We started with a 94-residue helical minibinder, modelled against the lysozyme inhibitor LprI-like N-terminal domain-containing protein from Pseudomonadota. Its first helix lay across the target and supplied most of the interface, with further contacts from the second and third.

The target sequence, possibly one domain of the protein: MKRFLLTALVAACSPLSVFASDCMDTASTQGEMNKCAHQLYKAADKQLNDTYHSVTTRLGDDAQIKKKLVAAQRNWVAFRDAECDFVAFQTAGGTVEPMVKLLCLEKVTTKRAAELQDYLDCQEGDTSCPLPPAK

The starting binder: GKLTEKELREGIDSLYFLEFLFKAYKRAEARGDKANVERVKKLMKEELEKLKKILKGIDNIEDTPMAKILKKRLKRRHEKQKEMLKEMKKIIKQ

This is the structural model for those sequences.
């Protein structure tokens, strides 16, 4: 259902508005912020997984380059986890720790999704692009 | 009495929550959302008072290794955020 016609009536956030960015504007407690950070990370993770799938599809049957992609992504996952453990370390044992870690995870994951999307969006003739052109 | 490990963690939590509130204030102000600006200012005021009470006790803490570590973390982050906190205090006076 399109939301275009209901803008005047939506005083309460729609599920889509609450799910993504709008929960950061309405959260009033640490618990609500932790829940919001979790929702933001889940959305970033889905975006990355969808983009990663698009990249694997663009690579077709080339098993050798797909192995390189898998290796890069596995190392990236290890980096993501270690980086966000480091970023959140000073909050350990506090009620804010989940929010700090999840916002870090969301940020790093969003950046990775954008990097993979850049590969999908290579201009024709870009010799530095690891992907074949879109058919 | 002495500030506990729990209270020191609450001070650290407050500094992170205040940073979130400051960003929420800036977003609400930029889009002209006056109702949300007032909501966030009230939350900022309440959290600044909570932090102030903890900082008043900062020189009398529980005698544990973790409390000493938490005190250092709290003081370091408080110093890093002092310009933000100063601006927030101006904002809540408006």
């Amino acid at each position: 259902m399109k939301r275009f016609l209901l803008t005047a009536l939506v005083a309460a956030c729609s599920p889509l508005s609450v799910f993504a960015s709008d929960c950061m504007d309405t959260a009033s407690t640490q618990g609500e912020m932790n829940k919001c950070a979790h929702q933001l990370y889940k959305a970033a993770d889905k975006q990355l997984n969808d983009t990663y799938h698009s990249v694997t599809t663009r690579l077709g049957d080339d098993a050798q380059i797909k192995k390189k992609l898998v290796a890069a992504q596995r190392n990236w996952v290890a980096f993501r986890d270690a980086e966000c453990d480091f970023v959140a370390f000073q909050t350990a044992g506090g009620t804010v720790e989940p929010m700090v870690k999840l916002l870090c995870l969301e940020k790093v994951t969003t950046k990775r999704a954008a990097e993979l999307q850049d590969y999908l969006d290579c201009q024709e003739g870009d010799t530095s692009c690891p992907l074949p052109p879109a058919k | 009495g002495k500030l506990t490990e729990k209270e020191l963690r609450e001070g650290i939590d407050s500094l992170y929550f205040l940073e979130f509130l400051f960003k929420a204030y800036k977003r609400a102000e930029a889009r002209g959302d006056k109702a949300n600006v007032e909501r966030v200012k009230k939350l900022m005021k309440e959290e600044l008072e909570k932090l102030k009470k903890i900082l008043k006790g900062i020189d009398n803490i529980e005698d544990t290794p973790m409390a000493k570590i938490l005190k250092k973390r709290l003081k370091r982050r408080h110093e890093k955020q002092k310009e933000m906190l100063k601006e927030m205090k101006k904002i809540i006076k408006q």

Every structure and every change in binding here was computed, and none was checked by measurement.

On the binder's first helix, Y16, F17 and F20 covered a hydrophobic patch, while R9 and D13 met the target's loop around G93 to T95. Binder residues R27, R31, N36 and R39 gathered around the target's D25. A script chose substitutions and made each candidate from the baseline, the best design up to that point.

We began with R73→M, on the third helix, where the arginine rested against the target's Q90. Here is what it did in the model: it lowered affinity sharply. No reliable bound arrangement emerged. Methionine is long but uncharged, so the arginine's charge may have mattered more than its modest contact suggested.

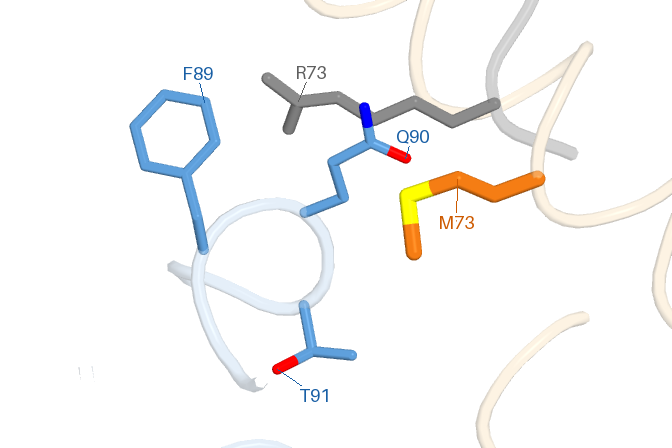
R73→M beside target F89, Q90 and T91, with the old side chain gray, the new one orange and the target's residues blue. Here and below, any dashes link polar atoms that lie close in one sampled model; some don't hold up in repeat predictions, and the text doesn't count them.

Next came R39→F, on the second helix. This arginine hydrogen-bonded to the target's D25 backbone and S28, and leaned on T26. Next to the baseline, the variant was predicted to bind worse. Its placement was uncertain, but a phenyl ring cannot supply those hydrogen bonds, which probably explained the loss.

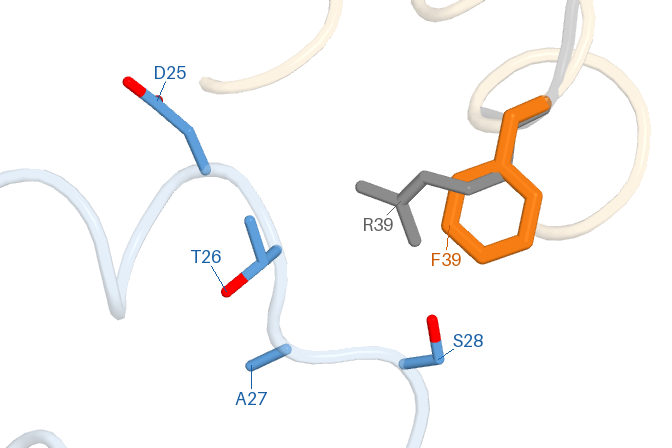
R39→F, overlaid on the earlier design's pose, with target D25, T26, A27 and S28.

In R9→Q + Y16→F + R31→K, the original residues touched, respectively, the target's G93, its T91, V96 and V100, and its D25, through a salt bridge. Placed in the baseline, the trio shifted predicted binding unfavorably. Yet those contacts all survived, and Q9 also reached target G94. The contacts did not explain the result, and no single substitution could be blamed.

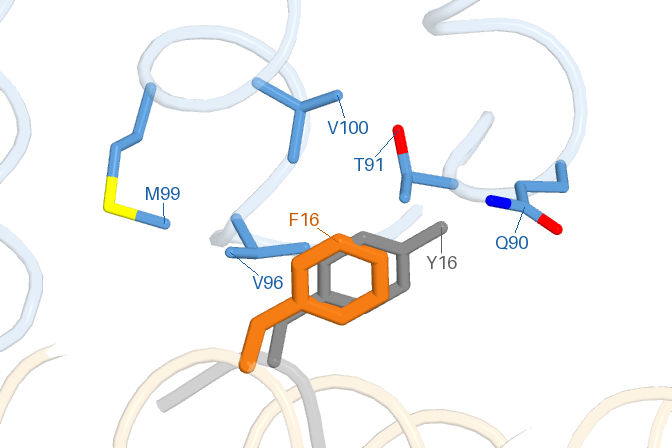
Y16→F with target Q90, T91, V96, M99 and V100.

R27→V replaced a first-helix arginine that made a salt bridge with the target's D25 and a hydrogen bond to its M24 backbone. The change greatly decreased the binder's computed affinity. The model could not settle on a complex. Valine has neither the reach nor the charge to engage an aspartate, suggesting that this arginine was an anchor.

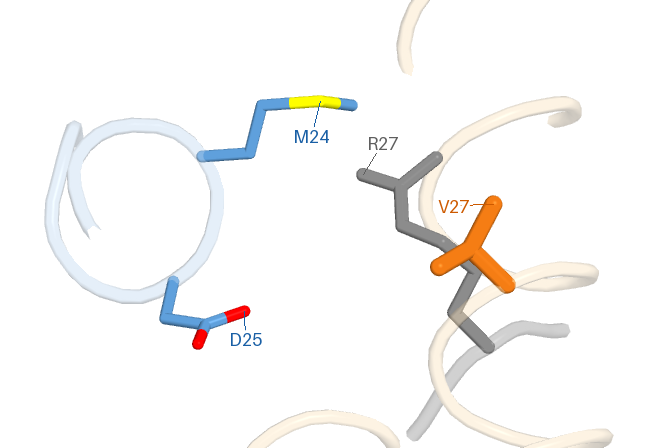
R27→V with target M24 and D25.

Then we had F20→W + L43→Q + R76→Y. F20 lay against the target's M24 and M33, L43 met its S28, and R76 had no consistent partner. The model's guess was that this combination weakened binding severely. It gave no dependable structure. Tryptophan might have crowded the methionines, but its effect could not be separated from the others.

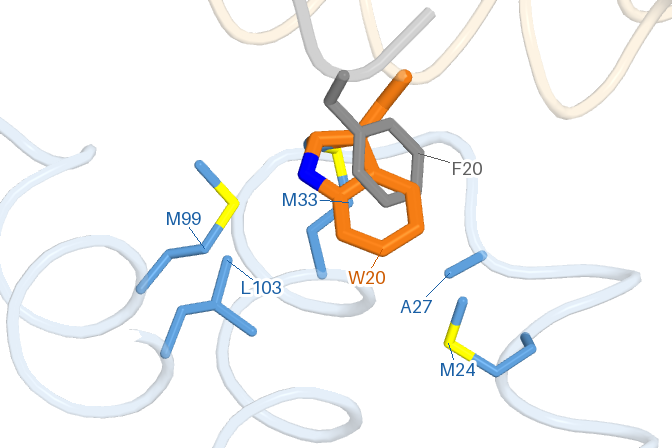
F20→W with target M24, A27, M33, M99 and L103.

L43→A shortened that same second-helix leucine beside the target's S28. Its predicted effect on binding was favorable, and it became the baseline. The alanine only grazed S28, while binder F17 and L21 came into contact with it and F20 reached target L103. F20 lost target M24, and R39 let go of the D25 backbone and T26. Perhaps the smaller side chain let this particular first helix settle differently.

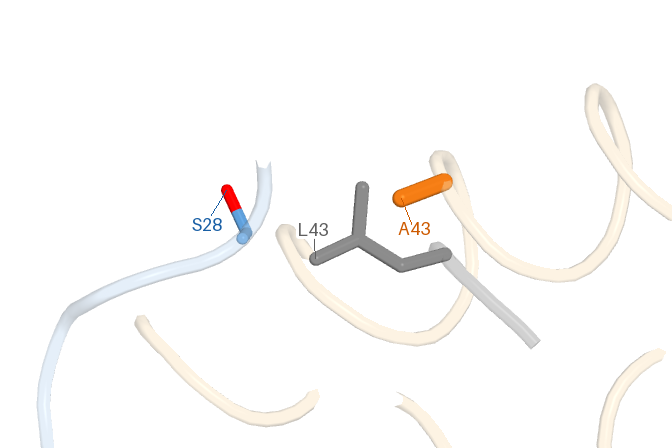
L43→A with target S28.

A24→I enlarged a first-helix alanine that only brushed the target's A27 and M33. In the model, it kept affinity about the same, so the baseline stood. Isoleucine reached target M24 and D25, and binder R39 gained contacts from D25 to A27. However, binder L21 left S28, and R27 and R31 lost backbone hydrogen bonds. The gains and losses may have cancelled.

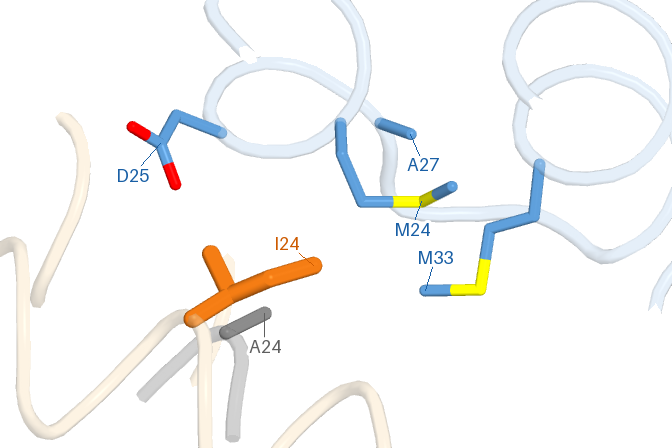
A24→I with target M24, D25, A27 and M33.

R73→L returned to the arginine against the target's Q90. This variant was predicted to bind far worse than the baseline. As with methionine, no trustworthy complex appeared. Both hydrophobic replacements pointed toward a need for arginine's charge or polar tip, though the contact alone did not show why.

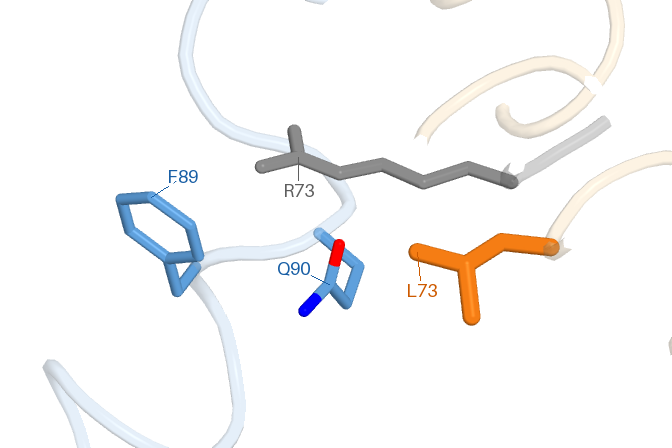
R73→L with target F89 and Q90.

R9→I + I12→L + A24→S changed the first helix. R9 now hydrogen-bonded to the target's A92 backbone and touched G93, while I12 skimmed target Q90 and A24 skimmed A27 and M33. Together, the substitutions moved computed binding in the unfavorable direction. S24 gained a hydrogen bond to the target's M24 backbone, but I9 scarcely met the loop and L12 had no lasting contact. Losing the arginine's hydrogen bond was one plausible cause.

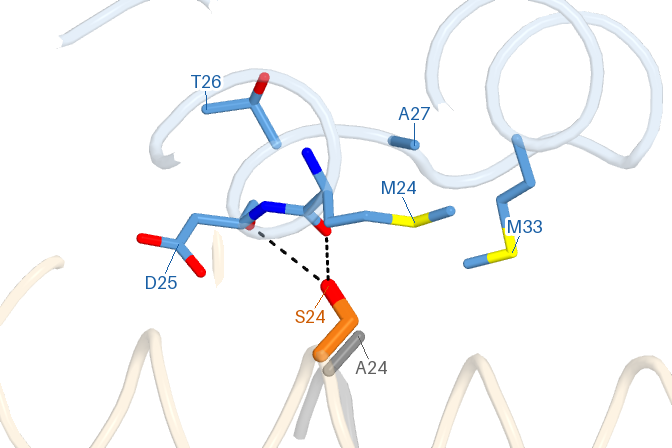
A24→S with target M24, D25, T26, A27 and M33.

R9→D + Y16→I + L21→N replaced that loop-binding arginine, the tyrosine over target T91, V96 and V100, and the leucine against target S28. These changes cut predicted affinity steeply. The binder could not be placed with confidence. Reversing a charge, removing an aromatic ring and making a leucine polar could each have contributed.

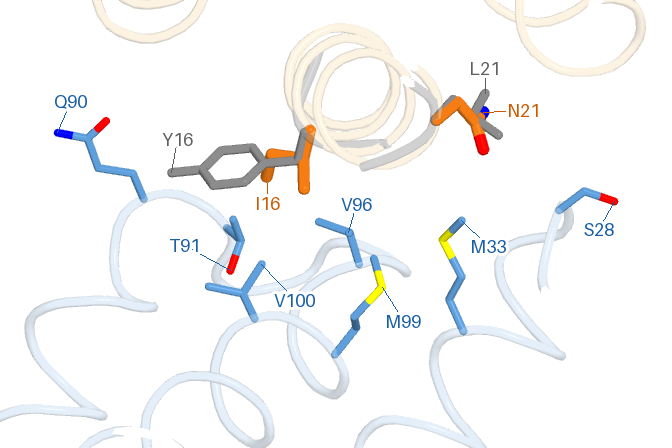
Y16→I + L21→N, overlaid on the earlier design's pose, with target S28, M33, Q90, T91, V96, M99 and V100.

F17→R + F20→M + A24→V altered the middle of the first helix. F17 touched target S28, T29, Q30 and M33, F20 touched M33, M99 and L103, and A24 lay lightly by A27 and M33. The model's estimate was that the set strengthened binding, and it became the baseline, with A43 retained.

R17 hydrogen-bonded to target Q30 and T95 while still lying against M33. M20 sat against target M24 and M99, and V24 met M24 and D25. Elsewhere, the contacts shifted as they had with isoleucine at 24. Arginine plausibly suited this border between polar and hydrophobic surface, and flexible methionine its greasy neighbors, but the credit belonged to the group.

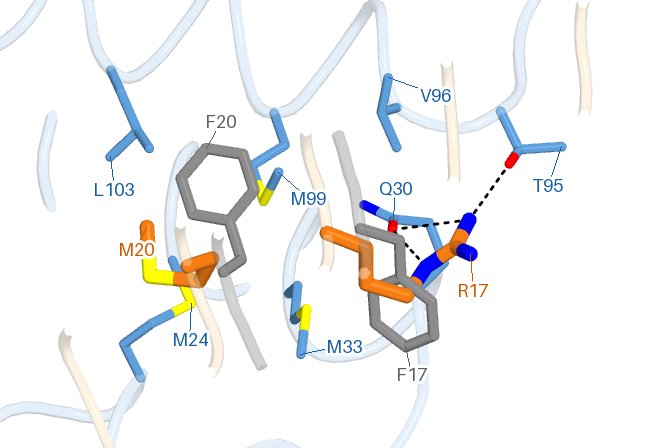
F17→R + F20→M with target M24, Q30, M33, T95, V96, M99 and L103.

R31→L replaced a first-helix arginine that was salt-bridged to the target's D25. The computed effect on binding was unfavorable. Leucine made no stable contact, and binder R9 lost its hydrogen bond to target A92. The missing charge was the likely cause, although the earlier group containing lysine here had kept the bridge and still slipped.

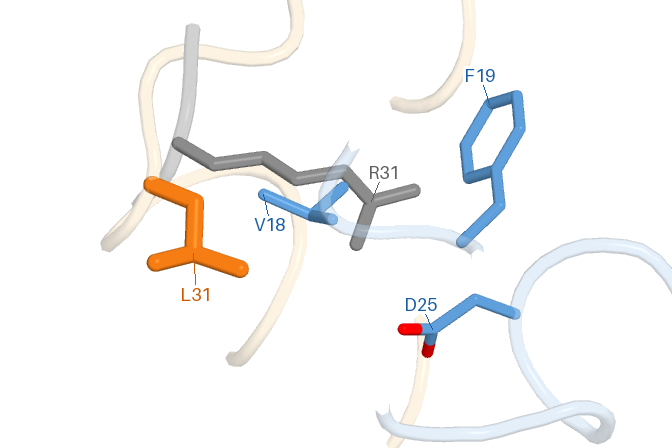
R31→L with target V18, F19 and D25.

D13→E lengthened an aspartate that hydrogen-bonded to both the backbone and side chain of target T95 and nestled against G94 and V96. In the prediction, that extra carbon lowered affinity a great deal. Glutamate kept all those contacts, but binder R9 lost target G93, and R17 lost M33 and its bond to T95. The longer side chain probably held the loop at a spacing that suited its neighbors poorly.

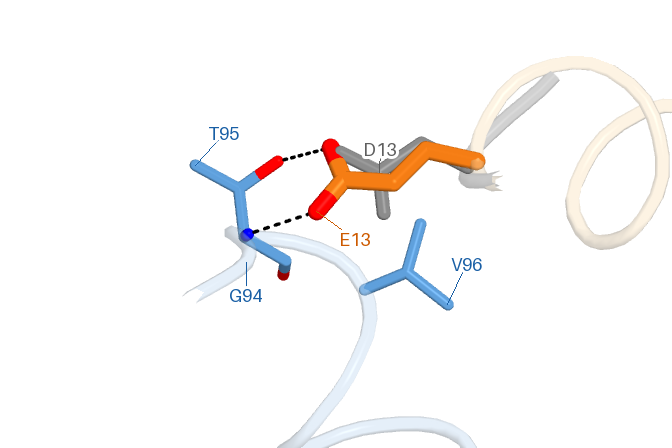
D13→E with target G94, T95 and V96.

R9→H changed, by itself, the arginine at the target's A92 backbone and G93. Compared with the baseline, the variant was expected to bind less well. Histidine kept G93 but not the hydrogen bond, while binder R17 lost target T95 and R39 lost T26. Arginine's long reach seemed useful, consistent with the poorer predictions for every group that replaced it.

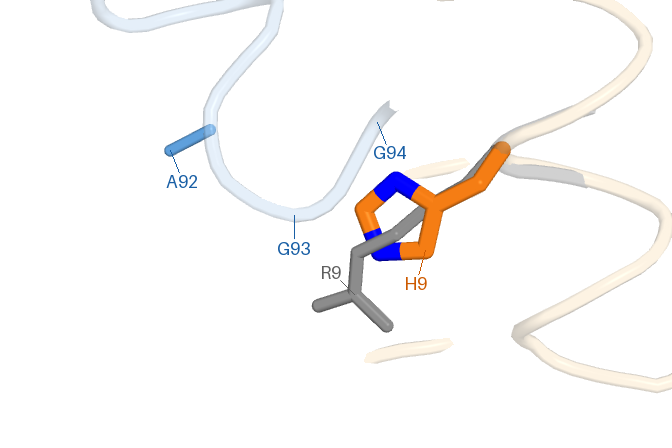
R9→H with target A92, G93 and G94.

R76→E reversed the charge of a third-helix residue that only just reached the target's Q90. Placed in the baseline, it left predicted binding about where it was, and was not carried forward. Glutamate found no regular partner, suggesting that this position lay outside the working interface.

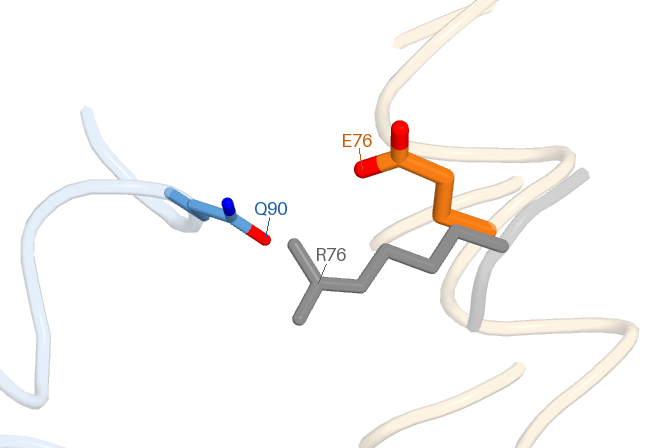
R76→E with target Q90.

R39→M replaced the arginine that now hydrogen-bonded to the target's S28 and the backbones of D25 and A27, and rested on T26. The substitution decreased modelled affinity. Methionine retained only T26, while binder R17 lost target T95 and M20 lost M99. Together with the phenylalanine result, this suggested that the site wanted hydrogen-bond donors as well as bulk.

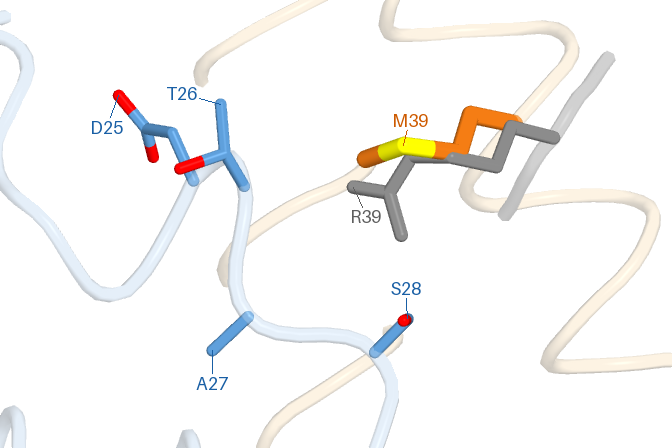
R39→M with target D25, T26, A27 and S28.

R76→I put a branched hydrophobic residue in place of the arginine at the fringe of target Q90. The model suggested that binding was essentially unchanged, and the baseline stayed. Isoleucine made no persistent contact, though binder R17 settled against target Q30. Again, position 76 seemed to contribute little.

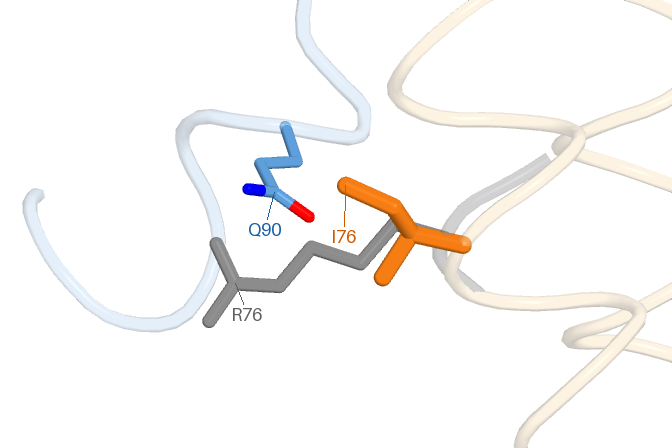
R76→I with target Q90.

A43→L restored the original leucine where alanine no longer had a regular contact with the target. Its effect on binding came out as favorable in the prediction, and it became the baseline. Leucine met target S28 again, and binder R17 added close contact with Q30. The preference at 43 had reversed, apparently with its surroundings: once the first helix no longer covered S28, leucine may have had a gap to fill.

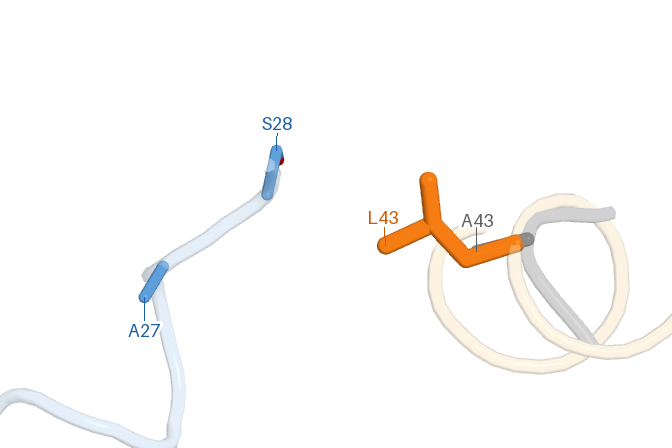
A43→L with target A27 and S28.

That candidate was the best overall. It differed from the start only by F17→R + F20→M + A24→V, had a confidently modelled interface, and was predicted to bind far better.

The final binder: GKLTEKELREGIDSLYRLEMLFKVYKRAEARGDKANVERVKKLMKEELEKLKKILKGIDNIEDTPMAKILKKRLKRRHEKQKEMLKEMKKIIKQ

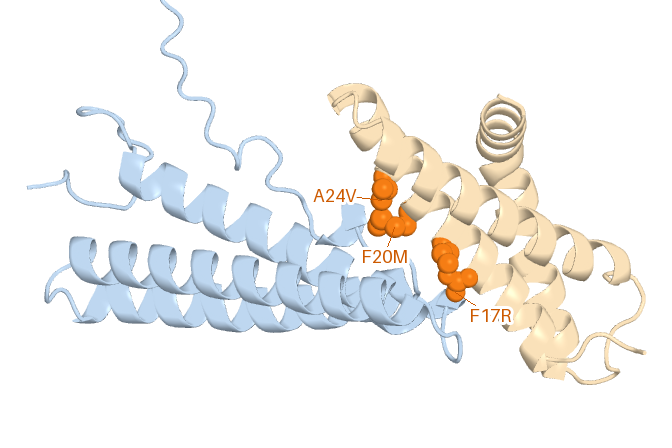
The whole final complex, with the target pale blue, the binder pale orange and the side chains that differ from the start as orange spheres.

So what did this target want? Around its D25 and the adjoining loop, the predictions favored arginines at binder positions 27, 31 and 39, offering charge and hydrogen bonds, with N36 present throughout but untested. At its A92 to T95 loop, they favored the long R9 and the short D13, and beside its Q90 they favored R73. Between these polar anchors, the best design covered the hydrophobic surface with Y16, M20, L21 and V24, and used R17 to link target Q30 and T95, although those choices were tested only in groups. Position 43 preferred leucine alongside that helix but alanine alongside the original, and position 76 tolerated both glutamate and isoleucine. What the predictions discouraged was trading the anchoring arginines for hydrophobic side chains, shortening R9, or lengthening D13 by even one carbon.